The target was a DUF465 domain-containing protein from Gammaproteobacteria, possibly represented here by just one domain. Its site was a largely helical surface where glutamates lay among hydrophobic side chains.

Target sequence: MSIEGISVASNHFMMFEEAQREYYRQMGRLNTFGLENETHSDSIRKKMFELKDEERLLREYSASELYVIQKELKLKINDFLRELDG

The binder was a nanobody (VHH), starting from this sequence: EVQLVESGGGLVQPGGSLTLSCAASGFTFFRYGMAWYRQAPGKKRELVAGIEVAGRTNYADSVKGRFTISRDNAKNSVYLQMNSLRAEDTAVYYCAAGLLRRGEKFIPDYWGQGTLVTVSS

Predicted complex (target, then binder):
């Protein structure tokens, strides 16, 4: 349930910041994995570039979209790293 | 390379059902809104159904209650369930993907090649 007293602009800013932080978290995970696993460094670098490009566009999304995007990002990177470990 | 590949089209009798599928590759699917368009012979391409990143759907008035759009981000796929099909639903159906960076209107960035649906008695 949303609280009626929260402004639309304040909610959007909070969701934007949360999504942005999630992107930097996932780029950090990728970087650490790449330093520990040189065999996959090209795949990691490509993925990090993709995330940086995607992060630049986060302001274009609504708060509800940003919520979905950060959840899907976590799942995508978890799957990506799992497939590299396999 | 971005690809949107439709499947599931075919010949069906009035009142029948079909499910169209669209498999996407070459872009970050969960960042995109998805839609189905159709184009009948001699007519302009028209929006049939759309589904946003957050899951909100919209439909042309002519298909409300009969068609359902859905998406599966894990499979990079969007679907159109078509029930109670009518002769006027005969068209080539196109999958489309777009970033809604231009505000209030969905503007497709990518299109599939289409799948033919024929509803014939």
């Amino acid at each position: 349930m949303s609280i009626e007293g929260i402004s639309v602009a304040s909610n959007h800013f909070m969701m934007f910041e949360e999504a942005q932080r999630e992107y930097y978290r996932q780029m950090g995970r990728l970087n650490t994995f790449g330093l520990e696993n040189e065999t996959h460094s090209d795949s990691i670098r490509k993925k990090m570039f993709e995330l940086k490009d995607e992060e630049r566009l986060l302001r274009e999304y609504s708060a509800s979209e940003l919520y979905v995007i950060q959840k899907e990002l976590k799942l995508k990177i978890n799957d990506f790293l799992r497939e590299l470990d396999g | 390379e971005v690809q949107l590949v439709e499947s599931g089209g075919g010949l069906v009798q009035p009142g029948g059902s079909l499910t169209l599928s669209c498999a996407a590759s070459g872009f970050t699917f969960f960042r995109y809104g998805m839609a189905w368009y159709r184009q009948a012979p001699g007519k302009k391409r028209e929006l049939v159904a759309g589904i946003e990143v957050a899951g909100r759907t919209n439909y042309a008035d002519s298909v409300k209650g009969r068609f359902t759009i859905s998406r599966d981000n894990a499979k990079n796929s969007v679907y159109l369930q078509m029930n109670s099909l009518r002769a006027e639903d005969t068209a080539v159906y196109y999958c489309a993907a777009g970033l809604l960076r231009r505000g209030e209107k969905f503007i497709p960035d990518y299109w599939g090649q289409g799948t033919l649906v024929t509803v014939s008695s």

All structures and effects on binding described here came from computation, with nothing measured experimentally. Each step tested a swap against the parent sequence, meaning the best design up to that point.

## Step 1: p.Thr28Leu

The binder's Thr28, in CDR1, lay against target Glu54 and hydrogen-bonded to it. With leucine there, predicted affinity was lower, and the swap was dropped. The variant could not be placed reliably, but losing the hydroxyl beside a carboxylate was a plausible cost.

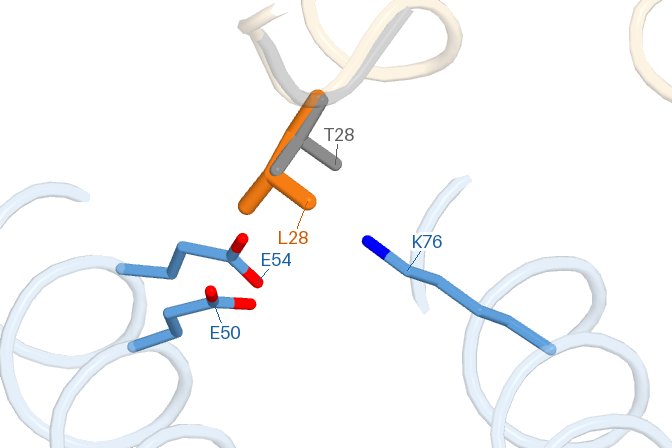
The p.Thr28Leu variant laid onto the earlier pose, with the old side chain gray, the new one orange and target Glu50, Glu54 and Lys76 blue. These views use one predicted model apiece and draw its polar contacts as dashes; only those that persist from model to model count as bonds in the text.

## Step 2: p.Leu100Pro

In CDR3, Leu100 only grazed target Glu60 and Glu65. Proline gave higher predicted affinity and entered the parent sequence. It rested against target Tyr61, although binder Arg31 lost its salt bridge to target Glu54 and binder Val53 left target Val68. Packing ring against ring, perhaps with a stiffer loop, apparently outweighed those losses.

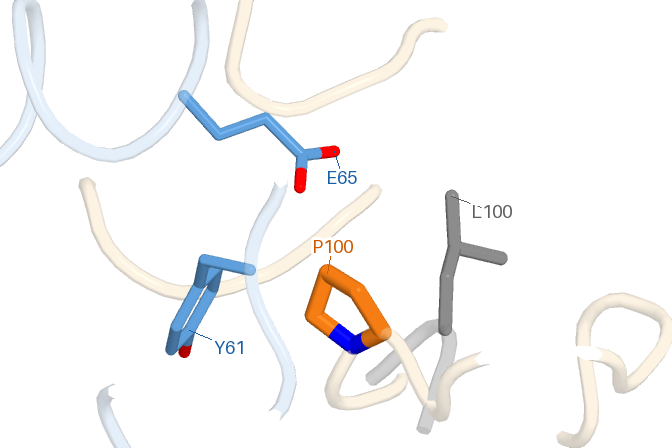
The p.Leu100Pro swap beside target Tyr61 and Glu65.

## Step 3: p.Arg31Lys

Arg31 in CDR1 hydrogen-bonded to the target's Tyr23 and Glu54 backbone and lay against its Glu54, Tyr61 and Ile69. Its own backbone bonded to target Tyr61. Predicted affinity was far lower with lysine, so arginine stayed. No dependable pose emerged, but a positive charge alone was evidently insufficient.

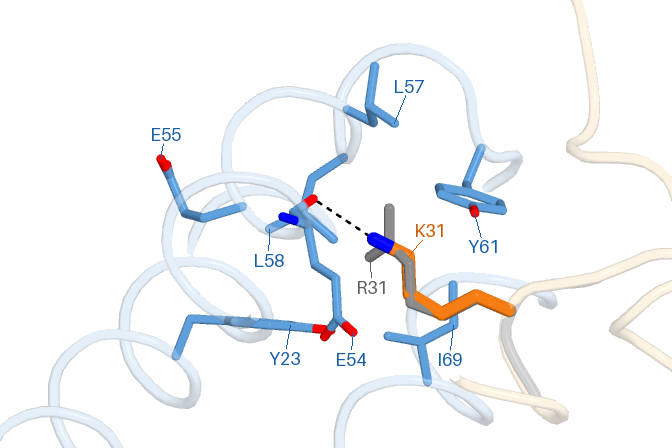
The p.Arg31Lys swap among target Tyr23, Glu54, Tyr61 and Ile69.

## Step 4: p.Thr28Leu

Leucine again replaced binder Thr28, still bonded to target Glu54, now with Pro100 in the binder. Predicted affinity came out far lower, and threonine remained. The binding geometry was again uncertain, leaving the missing hydroxyl a likely but unconfirmed cause.

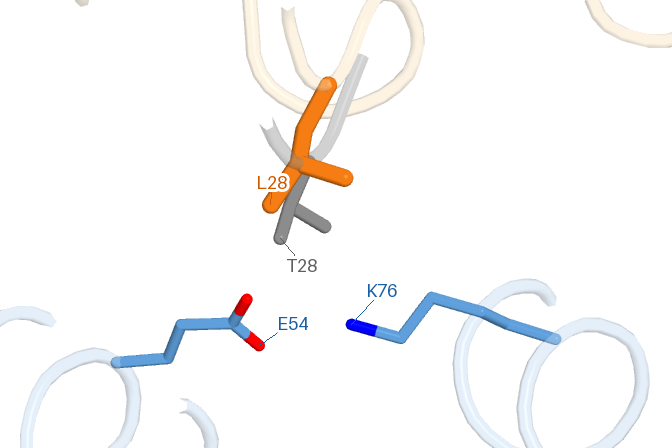
The p.Thr28Leu swap near target Glu54 and Lys76.

## Step 5: p.Arg31Met

Methionine replaced binder Arg31, whose side chain bonded to the target's Tyr23 and Glu54 backbone while lying along its Glu54, Tyr61 and Ile69. Predicted affinity was far higher, and the swap was carried forward. Met31 gave up the side-chain hydrogen bonds but kept the packing and the backbone bond to target Tyr61, while binder Leu99 gained contact with target Leu57. Given the lysine result, this partly hydrophobic spot probably favored a flexible chain with no charge to bury.

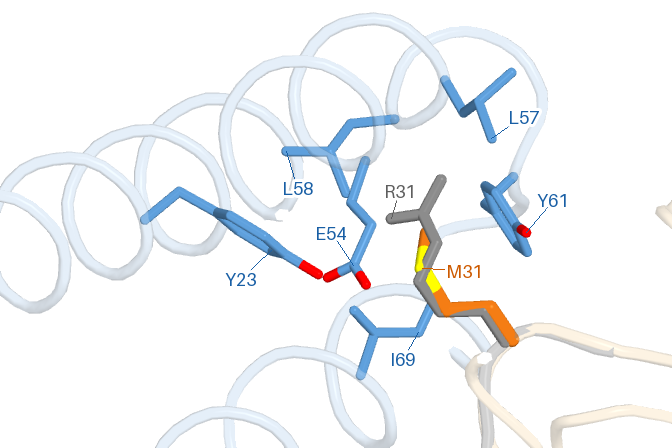
The p.Arg31Met swap among target Tyr23, Glu54, Leu57, Tyr61 and Ile69.

## Step 6: p.Phe30Tyr

The ring of CDR1's Phe30 sat against target Ile69, Glu72, Leu73 and Lys76. Tyrosine left predicted affinity about the same and was not adopted. It gained a hydrogen bond to target Lys76 but lost contact with Leu73, changes that may have cancelled out.

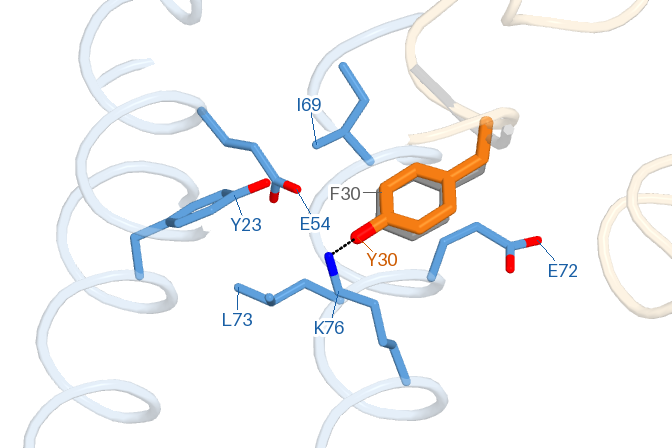
The p.Phe30Tyr swap with target Ile69, Glu72, Leu73 and Lys76.

## Step 7: p.Glu52Asn

Glu52 in CDR2 held its negative charge close to that of target Glu65. Asparagine brought higher predicted affinity and joined the parent sequence. It hardly touched Glu65, while neighboring binder Val53 gained packing against target Tyr61 and Val68. Relieving the repulsion probably let the loop settle more snugly.

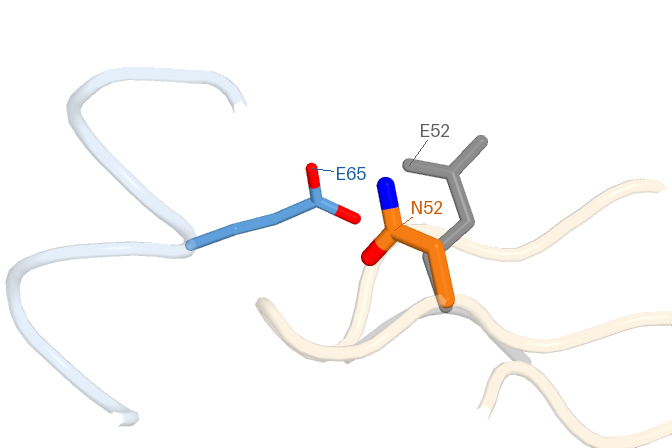
The p.Glu52Asn swap beside target Glu65.

## Step 8: p.Thr28Arg

Arginine took the place of binder Thr28, the hydrogen-bond partner of target Glu54. Predicted affinity was lower, and the parent sequence stood. Arg28 formed a salt bridge with target Glu54 and bonded to the target's Glu50 backbone, but binder Phe30 lost touch with target Leu73. Accommodating the long side chain may have disturbed more valuable packing nearby.

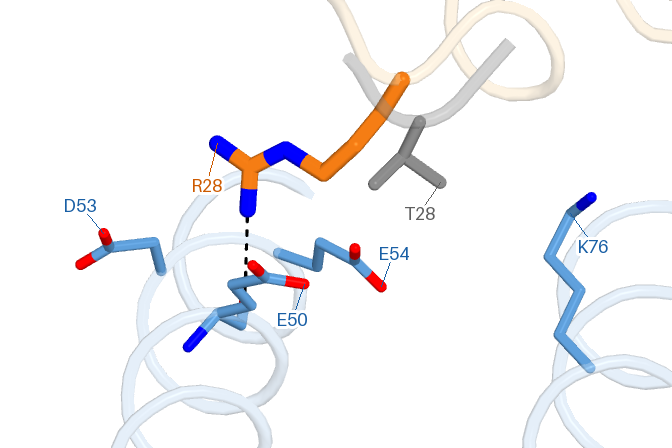
The p.Thr28Arg swap near target Glu50, Asp53, Glu54 and Lys76.

## Step 9: p.Val53Arg

CDR2's Val53 nestled among target Tyr61, Glu65, Val68 and Ile69. Arginine made predicted affinity far lower and was discarded. No trustworthy pose was found; a long, charged side chain presumably fitted this mostly hydrophobic patch poorly, despite the nearby glutamate.

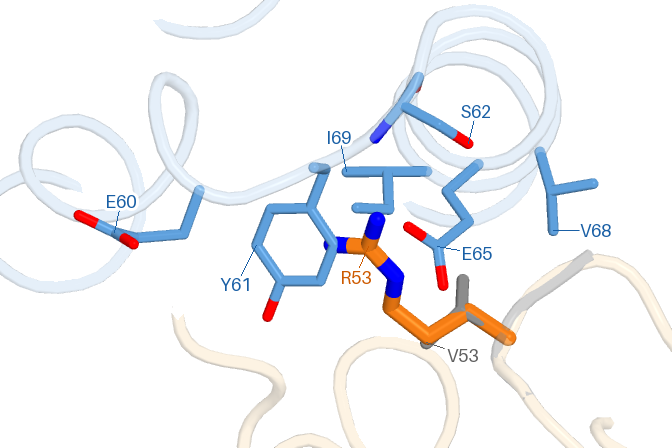
The p.Val53Arg variant laid onto the earlier pose, with target Tyr61, Glu65, Val68 and Ile69.

## Step 10: p.Phe30Val

Valine replaced binder Phe30, which spanned target Ile69, Glu72, Leu73 and Lys76. The result was far lower predicted affinity, so phenylalanine stayed. Val30 reached only Glu72, and the binder's framework residue Asn73 lost its hydrogen bond and packing with that same glutamate. Valine seemed too short to cover the helix face.

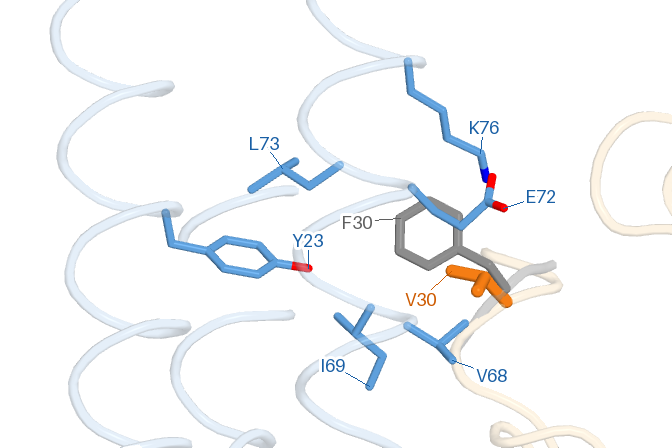
The p.Phe30Val swap with target Ile69, Glu72, Leu73 and Lys76.

## Step 11: p.Val53Leu

This swap added a carbon to binder Val53, which touched target Tyr61, Glu65, Val68 and Ile69. Predicted affinity was lower, and valine was retained. Leu53 lost the Val68 contact, though binder Thr28 gained a hydrogen bond to target Glu50. Valine's compact shape appeared to matter as well as its hydrophobicity.

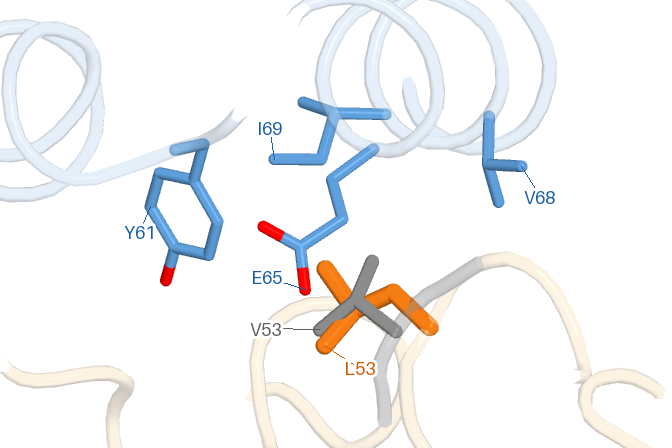
The p.Val53Leu swap among target Tyr61, Glu65, Val68 and Ile69.

## Step 12: p.Ala54Lys

Ala54 in CDR2 lay against target Ser64 and Glu65. With lysine, predicted affinity was far lower, and the swap was set aside. The complex could not be modelled with confidence. Lysine might have paired with the glutamate, but probably lacked room where a methyl group had fitted.

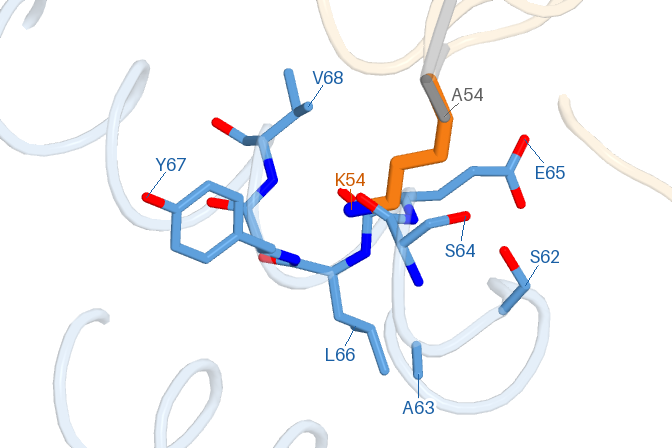
The p.Ala54Lys variant laid onto the earlier pose, with target Ser64, Glu65 and Val68.

## Step 13: p.Phe30Tyr

With Asn52 now in the binder, tyrosine again replaced its Phe30, which still touched target Ile69, Glu72, Leu73 and Lys76. Predicted affinity was essentially unchanged, and phenylalanine was kept. Tyr30 once more traded the Leu73 contact for a hydrogen bond to Lys76, suggesting that the shared aromatic ring did most of the work.

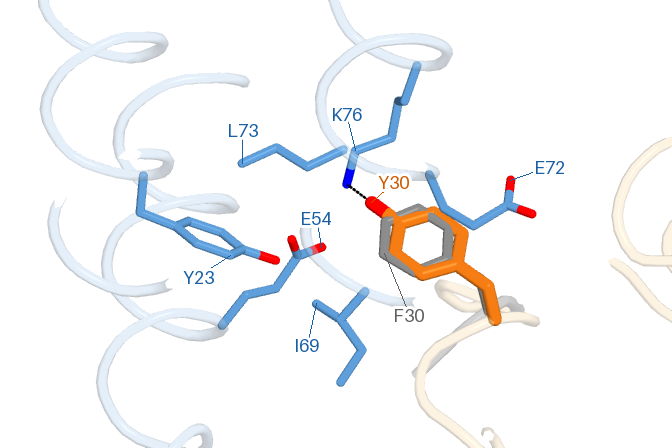
The p.Phe30Tyr swap beside target Ile69, Glu72, Leu73 and Lys76.

## Step 14: p.Thr28His

Histidine was tried at binder Thr28, which touched and bonded to target Glu54. Far lower predicted affinity ruled it out. His28 kept both interactions and added a hydrogen bond to target Lys47, while the backbone of binder Arg102 lost its bond to target Glu60. These contacts did not readily explain so large a drop.

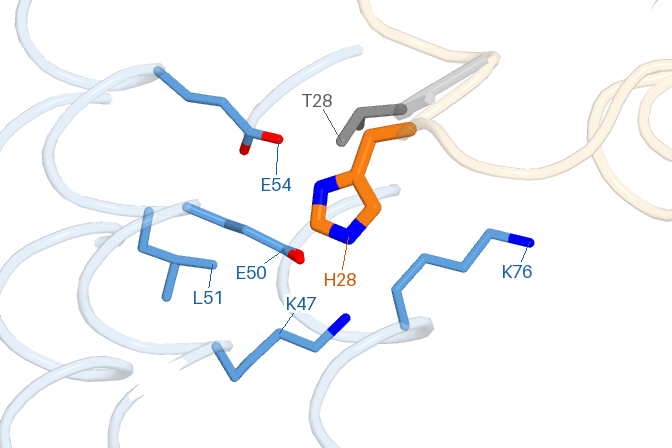
The p.Thr28His swap near target Lys47, Glu50 and Glu54.

## Step 15: p.Arg56Asn

CDR2's Arg56 merely brushed target Ser64. Asparagine yielded about the same predicted affinity, so the parent sequence was left alone. Asn56 made no lasting contact with the target, consistent with a peripheral position that contributed little.

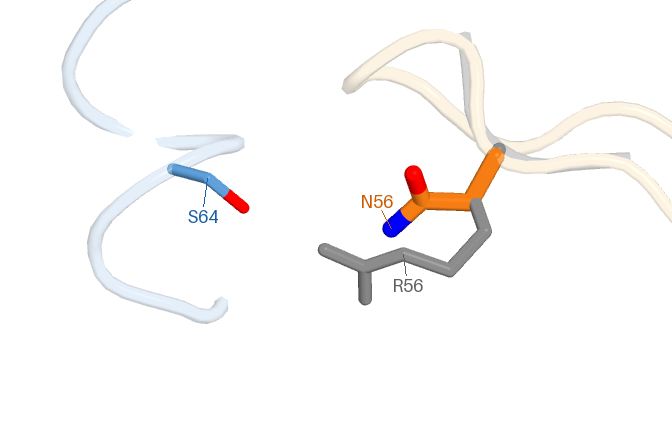
The p.Arg56Asn swap beside target Ser64.

## Step 16: p.Ala54Tyr

Tyrosine replaced binder Ala54, whose methyl group met target Ser64 and Glu65. Predicted affinity ended up far lower, and alanine stayed. As with lysine, no reliable pose emerged. Similar losses from such different large side chains pointed to limited space.

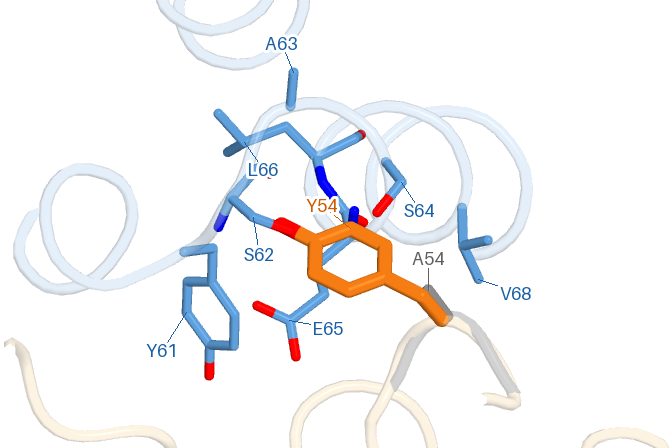
The p.Ala54Tyr variant laid onto the earlier pose, with target Tyr61, Ser64, Glu65 and Val68.

## Step 17: p.Phe30Ala

This swap removed the ring of binder Phe30 from target Ile69, Glu72, Leu73 and Lys76. Predicted affinity was lower, and the swap was not kept. Ala30 touched only Glu72, and binder Arg102 lost its backbone bond to target Glu60. Lost ring packing was again the likely cause. Alanine may have cost less than valine because binder Asn73 kept its contacts.

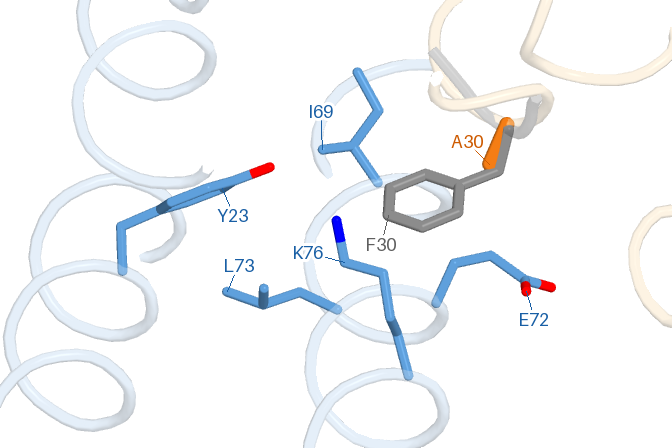
The p.Phe30Ala swap with target Ile69, Glu72, Leu73 and Lys76.

## Step 18: p.Arg102Lys

Arg102 in CDR3 hydrogen-bonded to the backbone of target Arg59 and, through its own backbone, to target Glu60. Predicted affinity held roughly steady with lysine, and arginine remained. Lys102 only skimmed Glu60, so those bonds apparently added little net stability.

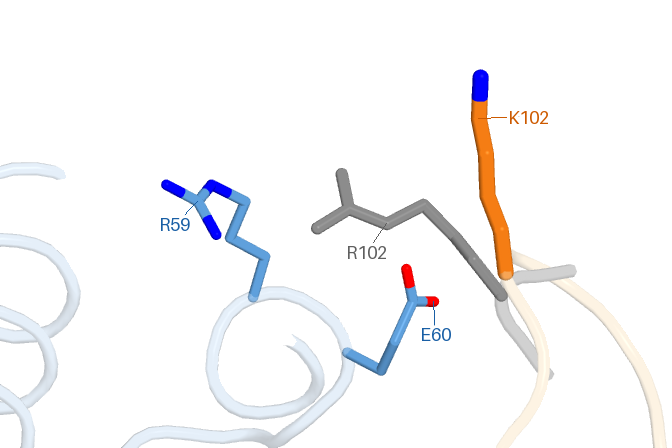
The p.Arg102Lys swap near target Arg59 and Glu60.

## The final design and the target's preferences

The best design combined p.Leu100Pro, p.Arg31Met and p.Glu52Asn. Its predicted affinity was far higher than the starting design's, and its interface was modelled with confidence.

Final sequence: EVQLVESGGGLVQPGGSLTLSCAASGFTFFMYGMAWYRQAPGKKRELVAGINVAGRTNYADSVKGRFTISRDNAKNSVYLQMNSLRAEDTAVYYCAAGLPRRGEKFIPDYWGQGTLVTVSS

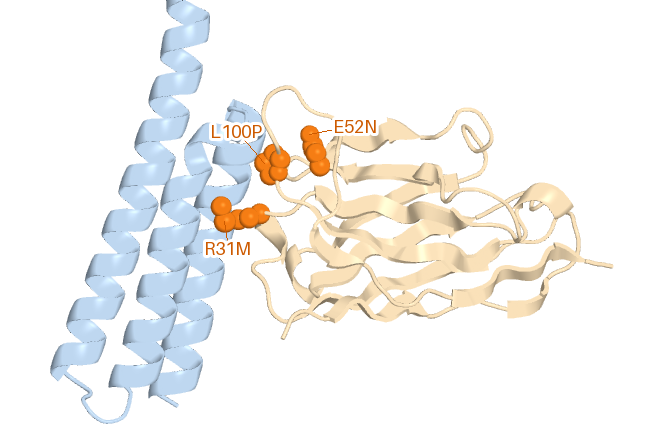
The whole final complex, with the target pale blue, the binder pale orange and the side chains that differ from the start as orange spheres.

Despite the site's many glutamates, the predictions favored well-fitted, uncharged side chains. In CDR1, they preferred a small, polar threonine at position 28 against target Glu54, an aromatic ring at 30 along the target helix from Ile69 to Lys76, and methionine at 31 against target Tyr61 and Ile69. In CDR2, they favored neutral asparagine at 52 near target Glu65, compact valine at 53 and small alanine at 54. In CDR3, they favored proline at 100 against target Tyr61. Binder Asn73 and Leu99 also made contacts but were never varied, while binder positions 56 and 102 tolerated the swaps tried.

On the binder, the predictions argued against a negative charge at 52, removing the ring at 30, enlarging 28, 53 or 54, and placing a positive charge at 28, 31, 53 or 54 simply because a target glutamate lay nearby.